Design review of a nanobody against a DUF4363 family protein from Bacillota

Target sequence: MKKMAISLLILAVFWGGSLLWQNHVDEHVLSLSGKCQEVLDNIALKESDRAEDAMVEFHRMWKDSTDHWAMMMDHATLAAIEEHFVLAQSYCAAEEFGLAYGELAALLNDLTGIPRLYRLEWKNIL

Starting nanobody (VHH) sequence: QVQLVESGGGLVQAGGSLRLSCAASGSDEDTYLFGWYRQAPGKQRELVAAISDGLLKVYADSVKGRFTLSRDNAKNTVYLQMNSLKPEDTAVYYCNVLSSKSYWGQGTQVTVSS

Co-folded model of the target and the binder:
Amino acid sequence: MKKMAISLLILAVFWGGSLLWQNHVDEHVLSLSGKCQEVLDNIALKESDRAEDAMVEFHRMWKDSTDHWAMMMDHATLAAIEEHFVLAQSYCAAEEFGLAYGELAALLNDLTGIPRLYRLEWKNIL
Amino acid sequence: QVQLVESGGGLVQAGGSLRLSCAASGSDEDTYLFGWYRQAPGKQRELVAAISDGLLKVYADSVKGRFTLSRDNAKNTVYLQMNSLKPEDTAVYYCNVLSSKSYWGQGTQVTVSS
Repeated sequence: MKKMAISLLILAVFWGGSLLWQNHVDEHVLSLSGKCQEVLDNIALKESDRAEDAMVEFHRMWKDSTDHWAMMMDHATLAAIEEHFVLAQSYCAAEEFGLAYGELAALLNDLTGIPRLYRLEWKNIL
Repeated sequence: QVQLVESGGGLVQAGGSLRLSCAASGSDEDTYLFGWYRQAPGKQRELVAAISDGLLKVYADSVKGRFTLSRDNAKNTVYLQMNSLKPEDTAVYYCNVLSSKSYWGQGTQVTVSS
């Protein structure tokens, strides 16, 4: 009985911790995606000053997130997102707004994939 | 406020080399991205190369393998080594830095004669 109760407690702590972590990641990705969408919207409107301000804030949020997530995240995904951001800012500075938009759209797609990479789901436990 | 000073431009024969530098001064802000851009007469300004504070480098396809970008964070300076120059590289080269906002240098002329 004590061995079974200890095993059930360990499983419950693991399960609860995994759910809390998944919610934490989901909330951060949502916030990053929202800021990225703000940049896209301002580029579409050719509001370059507002787009640049949003890009700076996105980059700050991204660095804060990667400082906390570096051990948990796929480094190829991190590098891809950083490259899309560098290109997007560089194209925006050259007033090539179509190219900047394309890079940010790719960045947003990569961001929305992060939760799937690290999510523990019942249907994937087979 | 950030002020940028470009240097190292000039006239060179095709196949020659130049090294551009861009020094950022007057900023107490973190600089996160330096970029080189060029604009030839009658053409739109285009990205040449950029380097992040994480030392990620990107290059335009037309300059890959010929140009090398480097960054000295202690001096807040970036260098563009331009090798195997072609007449098509003739343009005014501008430095851009991103910190709290985008800042531009005055430009330096690069002319490559055939």

The site lay on a mostly helical face of the target, made up of one stretch from E52 to K63 and another from A79 to E96. It combined hydrophobic side chains such as V56, F85, V86 and L87, a run of small residues at S90, A93 and A94, and charged groups including E52, K63, E82 and E83. Residues are numbered sequentially along each chain, so nanobody positions do not follow an antibody numbering scheme.

In the starting design, the binder touched this face through Y32 and L33 in CDR1, D53, L56 and V58 in CDR2, and L98 and S102 in CDR3. Its framework also took part, with Y37, Q44, R45, L47 and W104 gathered around target S90, A93 and A94. All structures and binding changes here were computed rather than measured, and reflect how a prediction rated each variant's interface. Each mutant was built on the best design up to that point, called the current lead, and compared with it.

The first mutant carried S99L, in CDR3, where the serine only grazed target V56. The mutation was predicted to be tolerated, with no real gain, and the starting design remained the current lead. The leucine made the same marginal contact, which suggested that the position was poorly placed to bury extra hydrophobic surface.

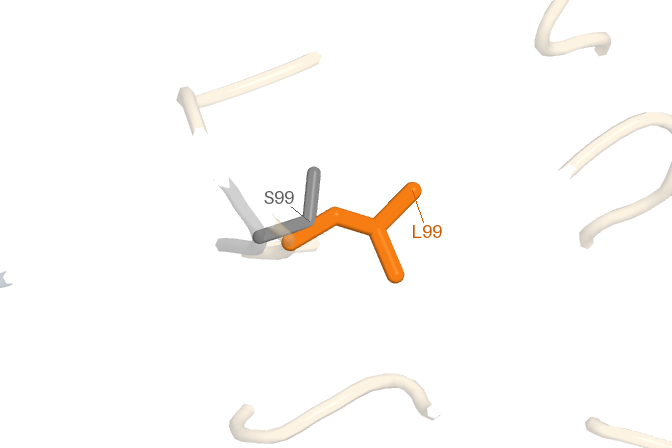
Close-up of binder mutation S99L, with the old side chain in gray and the new one in orange; target residues, blue in these views, are too distant to be drawn here. These views use one predicted model apiece and draw its polar contacts as dashes; the description keeps to bonds found in a majority of the models.

L33Y put an aromatic ring in place of a CDR1 leucine that rested against target V86 and Q89. This mutant was predicted to bind far more weakly and was dropped. It could not be placed reliably on the target, so there were no new contacts to interpret. One possibility is that tyrosine was too large for the space the leucine had occupied.

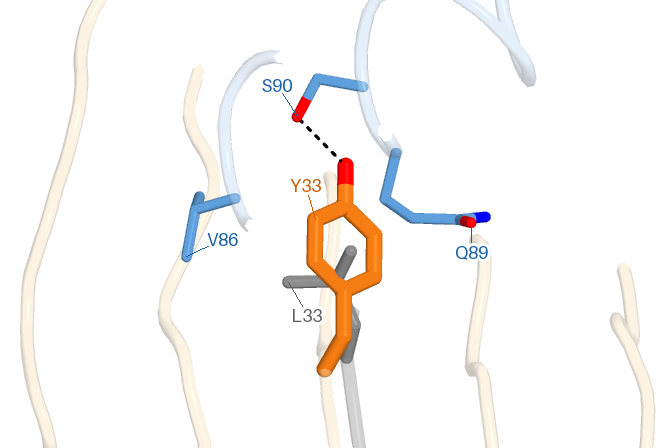
Binder mutation L33Y beside target V86, Q89 and S90.

Y32D and L98R together introduced two charges. Binder Y32 had lain against target H59 and F85, and L98 against target E52, V56 and Q89. The modelled interaction stayed about as strong, and neither mutation was kept. D32 still touched H59 and formed a salt bridge with target K63, while R98 paired with E52 and stayed against Q89. However, these positions no longer covered F85 and V56, and binder L33 lost target V86. The new salt bridges may only have made up for the lost hydrophobic packing, since charged groups pay a price for leaving water.

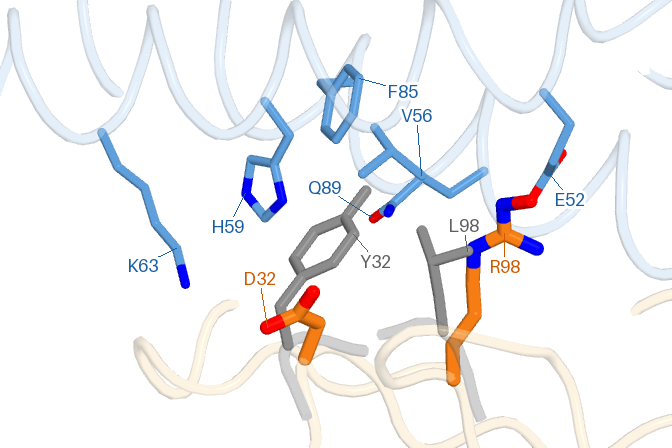
Binder mutations Y32D and L98R with target E52, V56, H59, K63, F85 and Q89.

S102L changed a CDR3 serine that hydrogen bonded to target E52 through both its side chain and its backbone. The mutation was expected to enhance affinity, and this mutant became the current lead. The leucine gave up those hydrogen bonds and packed against target E52 and A93, while binder L98 lost touch with target V56. Covering surface here was probably worth more than polar bonds for which water could compete.

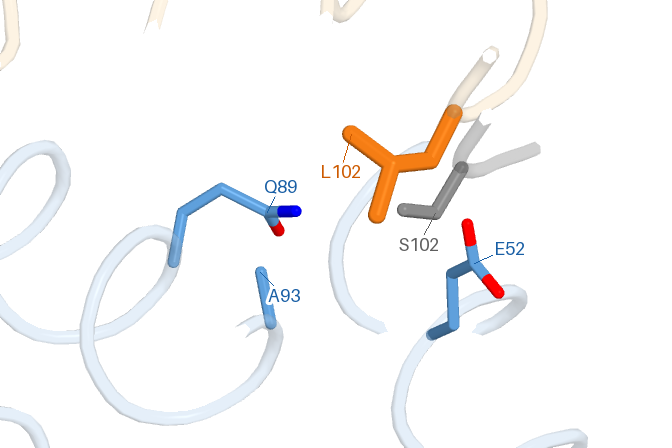
Binder mutation S102L near target E52, Q89 and A93.

L98V shortened a CDR3 leucine that, in the new lead, contacted target F85 and Q89. Predicted binding was essentially unchanged, so the leucine stayed. Valine held on to Q89 but not F85, implying that a smaller aliphatic side chain could do most of the work at this position.

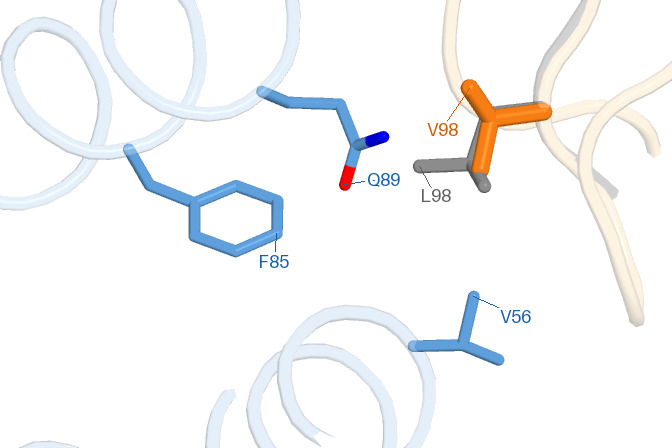
Binder mutation L98V with target V56, F85 and Q89.

In CDR2, L56Y replaced a leucine lying across target E82, E83 and V86. It was expected neither to help nor to hurt, and was not carried forward. The tyrosine kept E83 and V86 and lost E82. There seemed to be room for a ring at this position, but little for it to gain.

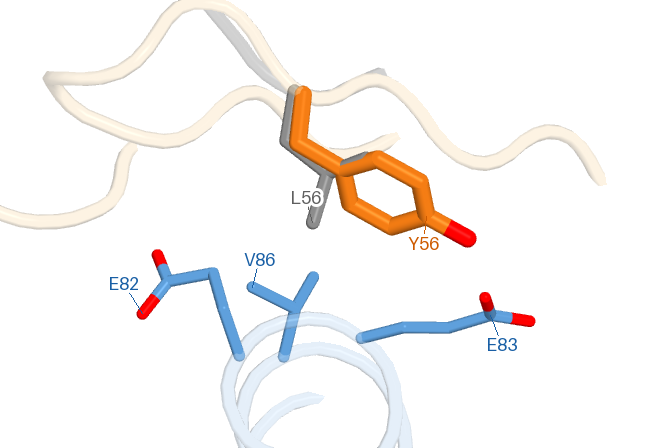
Binder mutation L56Y alongside target E82, E83 and V86.

L33I exchanged the CDR1 leucine on target V86 and Q89 for its isomer, which branches closer to the backbone. The modelled interaction got stronger, and I33 joined L102 in the current lead. Isoleucine retained both contacts and added target F85. Elsewhere, binder D53 gained a hydrogen bond to target H59 and binder L98 regained target V56, although framework Q44 lost a hydrogen bond to the backbone of target E95. With size and hydrophobicity nearly constant, a better fit in shape was the likely explanation.

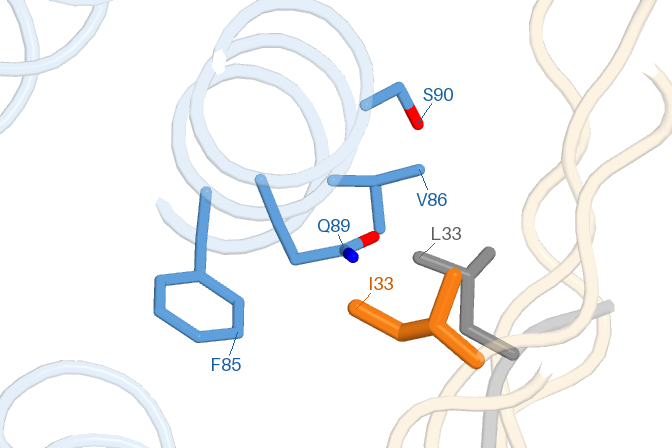
Binder mutation L33I with target F85, V86, Q89 and S90.

L56T placed a small polar residue where the binder's leucine still covered target E82, E83 and V86. The change was predicted to be tolerated without being an improvement, and the current lead kept its leucine. Threonine touched the two glutamates but no longer reached V86. Taken with the tyrosine result, this suggested that the position was fairly indifferent to side chain size.

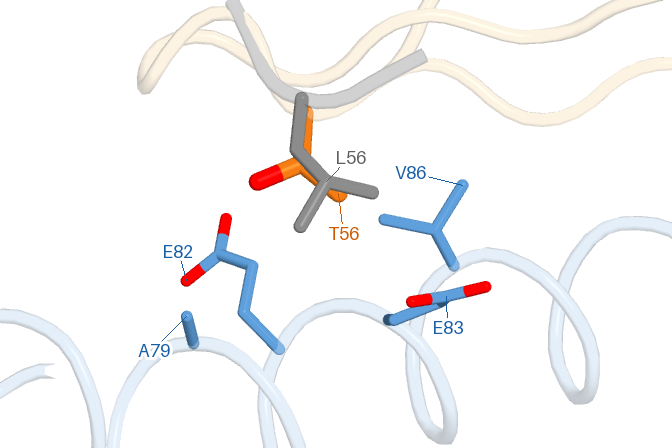
Binder mutation L56T near target A79, E82, E83 and V86.

The next mutant combined L56V with L102F. Binder L56 had contacted target E82, E83 and V86, and L102 had contacted target E52 and A93. This design was predicted to bind more tightly, and both mutations passed into the current lead. The binder's new valine touched only E82 and E83, as threonine had. F102 kept E52 and A93 and extended onto target M55, Q89 and C92, and binder I33 picked up target H59. The broad footprint of the phenyl ring was a plausible source of the gain, but neither mutation was tested alone, so the credit belonged to the pair.

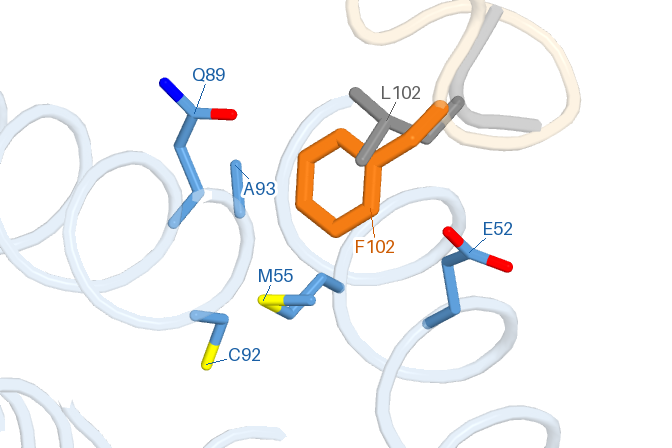
Binder mutation L102F among target E52, M55, Q89, C92 and A93.

G54P replaced a CDR2 glycine that only brushed target E82. It was expected to reduce affinity and was set aside. The proline had no consistent contact with the target, and its neighbor, binder D53, lost both its hydrogen bond to target H59 and its packing against K63. New contacts elsewhere, including binder Y32 on K63, apparently did not compensate. Glycine allows backbone angles that other residues disfavor, and the loop may have needed that freedom to position D53.

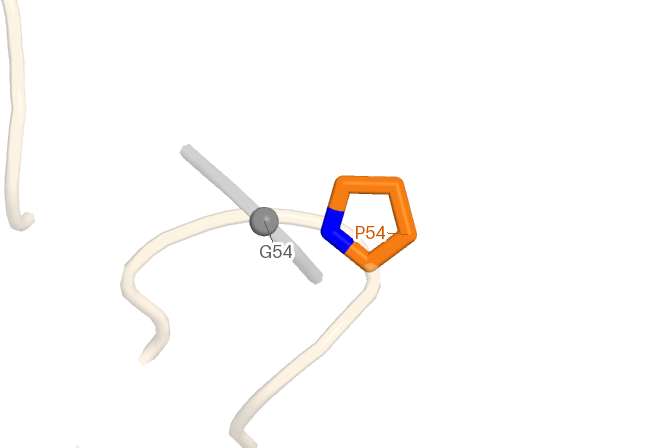
Binder mutation G54P, with the old binder laid onto the new pose and no target residue near enough to be drawn.

L98Y enlarged the CDR3 leucine that now sat against target V56 and Q89. The mutation was predicted to be severely damaging, and the current lead stood. Locally the tyrosine looked well engaged, touching target V56, F85 and Q89 and hydrogen bonding to the backbone of V56. Around it, though, binder I33 and D53 lost their contacts with target H59, and F102 lost target M55. The rigid ring may have made room for itself at their expense, a problem that the smaller valine and the flexible arginine could have avoided in earlier leads.

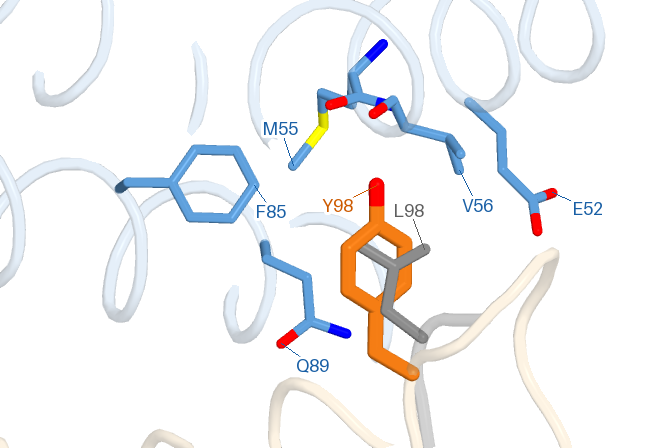
Binder mutation L98Y with target E52, M55, V56, F85 and Q89.

Y32P and F102V replaced two aromatic residues at once. In the current lead, Y32 leaned on target H59 and hydrogen bonded to R60, while F102 spanned target E52, M55, Q89, C92 and A93. The modelled interaction got weaker, and neither mutation was retained. P32 kept only H59, V102 kept only E52, and binder I33 and D53 both lost contact with H59. The shrunken footprint at position 102 was a likely contributor, although an effect of proline on CDR1 could not be separated from it.

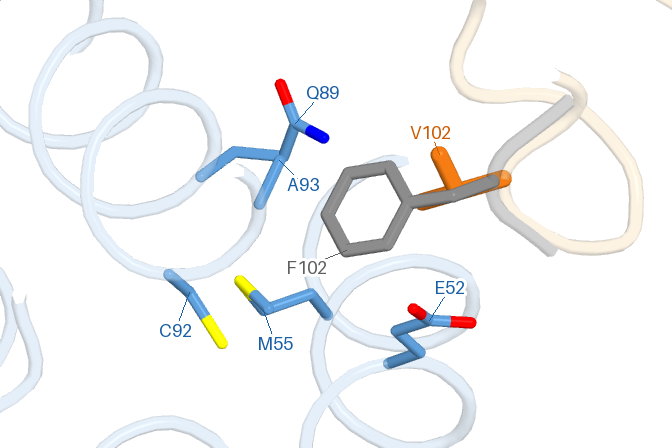
Binder mutation F102V beside target E52, M55, Q89, C92 and A93.

G54L and S100D altered two residues at the margin of the interface. Binder G54 was just within reach of target E82, and S100 of target D53 and V56. Together the mutations were expected to hurt, and they were discarded. L54 packed against E82 and D100 only skimmed V56, while binder F102 lost target C92. The contacts did not clearly explain the result. Losing the glycine may have strained CDR2, or the aspartate may have been repelled by the target's acidic E52 and D53.

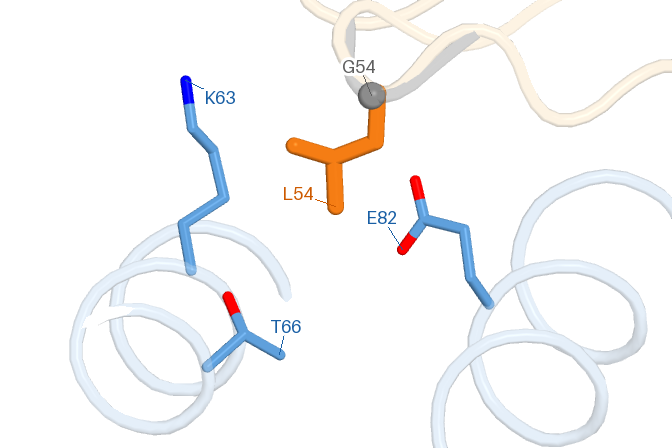
Binder mutation G54L near target K63, T66 and E82.

D53Q was paired with F102Y. Binder D53 had a salt bridge to target K63 and a hydrogen bond to H59, though it also lay near the like charge of target E82. F102 covered the patch around target M55 and C92. A large drop in affinity was predicted, and the current lead was unchanged. Q53 lost both polar interactions and scarcely reached K63. Y102 hydrogen bonded to the side chain and backbone of target Q89 and kept A93, but left E52, M55 and C92. The lost salt bridge and the cost of accommodating a hydroxyl on a largely nonpolar patch could each have contributed.

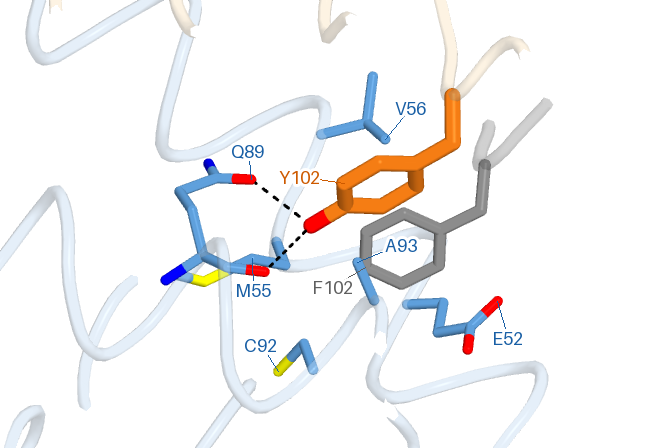
Binder mutation F102Y with target E52, M55, V56, Q89, C92 and A93.

I33R and L98Q made two aliphatic positions polar. Binder I33 had touched target H59, F85, V86 and Q89, and L98 had touched target V56 and Q89. The mutant was predicted to bind more weakly and was not taken further. R33 lay along V86, Q89 and S90 with a hydrogen bond to S90, and Q98 hydrogen bonded to Q89. In exchange, the two positions gave up H59, F85 and V56, and binder F102 lost target M55 and Q89. The added hydrogen bonds probably could not repay that much lost packing.

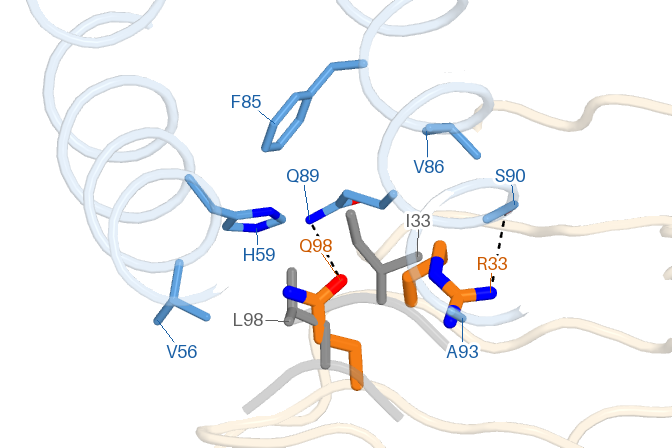
Binder mutations I33R and L98Q among target V56, H59, F85, V86, Q89, S90 and A93.

S52N lengthened a CDR2 serine that hydrogen bonded to target E82. The mutation was predicted to be damaging, so the serine remained. Asparagine preserved the bond and added a contact with target V86, and a few contacts appeared elsewhere. However, binder D53 lost its hydrogen bond to target H59 and its packing on K63, and I33 also lost H59. As with G54P, a change next to the binder's D53 may have shifted it from a favorable position.

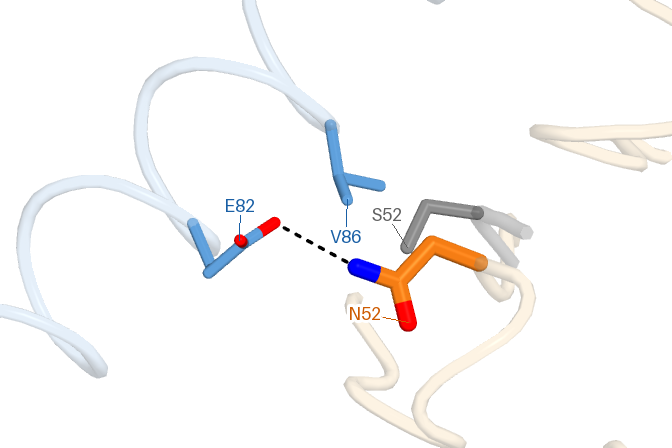
Binder mutation S52N beside target E82 and V86.

G54Y and V58L added bulk at two CDR2 positions, the glycine that lightly touched target E82 and a valine seated on target E83, V86 and L87. The modelled interaction became much weaker, and both mutations were rejected. No dependable binding pose emerged, so contacts offered no explanation. The result fitted the other replacements of G54, but a poor fit of leucine at position 58 could not be excluded.

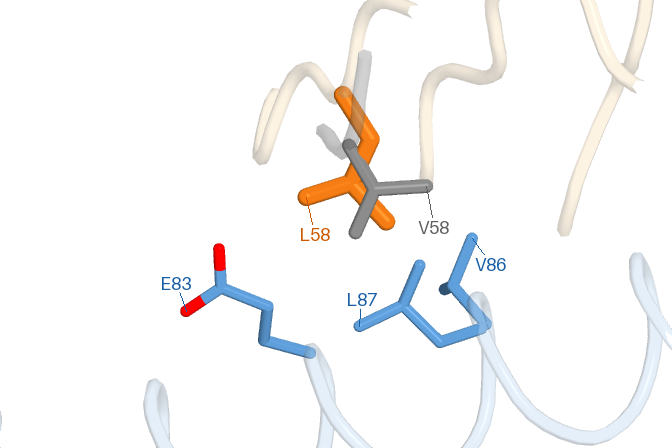
Binder mutation V58L with target E83, V86 and L87.

The best design overall was the lead established by L56V and L102F, which differed from the start by L33I, L56V and S102F. It was predicted to bind far more tightly than the starting nanobody, and its interface was modelled with confidence.

Final nanobody sequence: QVQLVESGGGLVQAGGSLRLSCAASGSDEDTYIFGWYRQAPGKQRELVAAISDGLVKVYADSVKGRFTLSRDNAKNTVYLQMNSLKPEDTAVYYCNVLSSKFYWGQGTQVTVSS

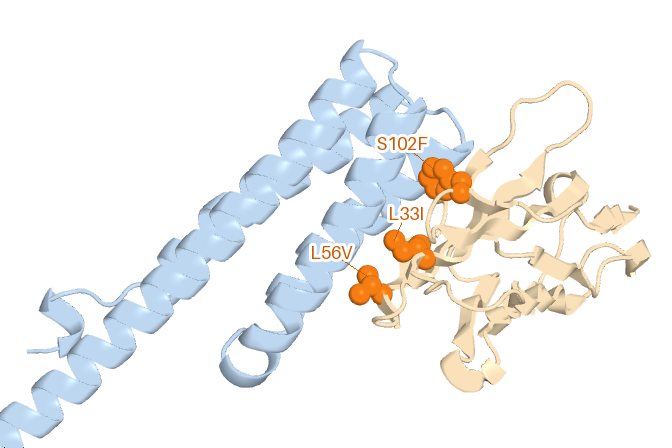
The whole final complex, with the target in pale blue, the binder in pale orange and the side chains that differ from the start as orange spheres.

For this target, the predictions favored closely fitted hydrophobic side chains at binder positions 33, 98 and 102. Isoleucine was the best residue tried at 33, against target H59, F85, V86 and Q89. Leucine or valine sufficed at 98, beside target Q89. Position 102 favored a large nonpolar residue: leucine improved on serine, and phenylalanine, introduced together with L56V, reached target M55 and C92. Binder V58 on target V86 and L87, and framework Y37, L47 and W104 around target S90 to A94, completed the packing, though their preferences were not isolated.

On the polar side, the predictions favored keeping binder S52 bonded to target E82, binder D53 engaged with target H59 and K63, and glycine at 54, with Y32 nearby on target H59 and R60. Binder positions 56 and 99 accepted the substitutions tried and looked the safest to vary. The clearest things to avoid were tyrosine at 33 or 98, asparagine at 52 and proline at 54. Paired mutations also argued, less directly, against bulky residues at 54, removing the charge at 53, and valine or tyrosine at 102. Trading hydrophobic packing for extra salt bridges or hydrogen bonds brought no predicted advantage.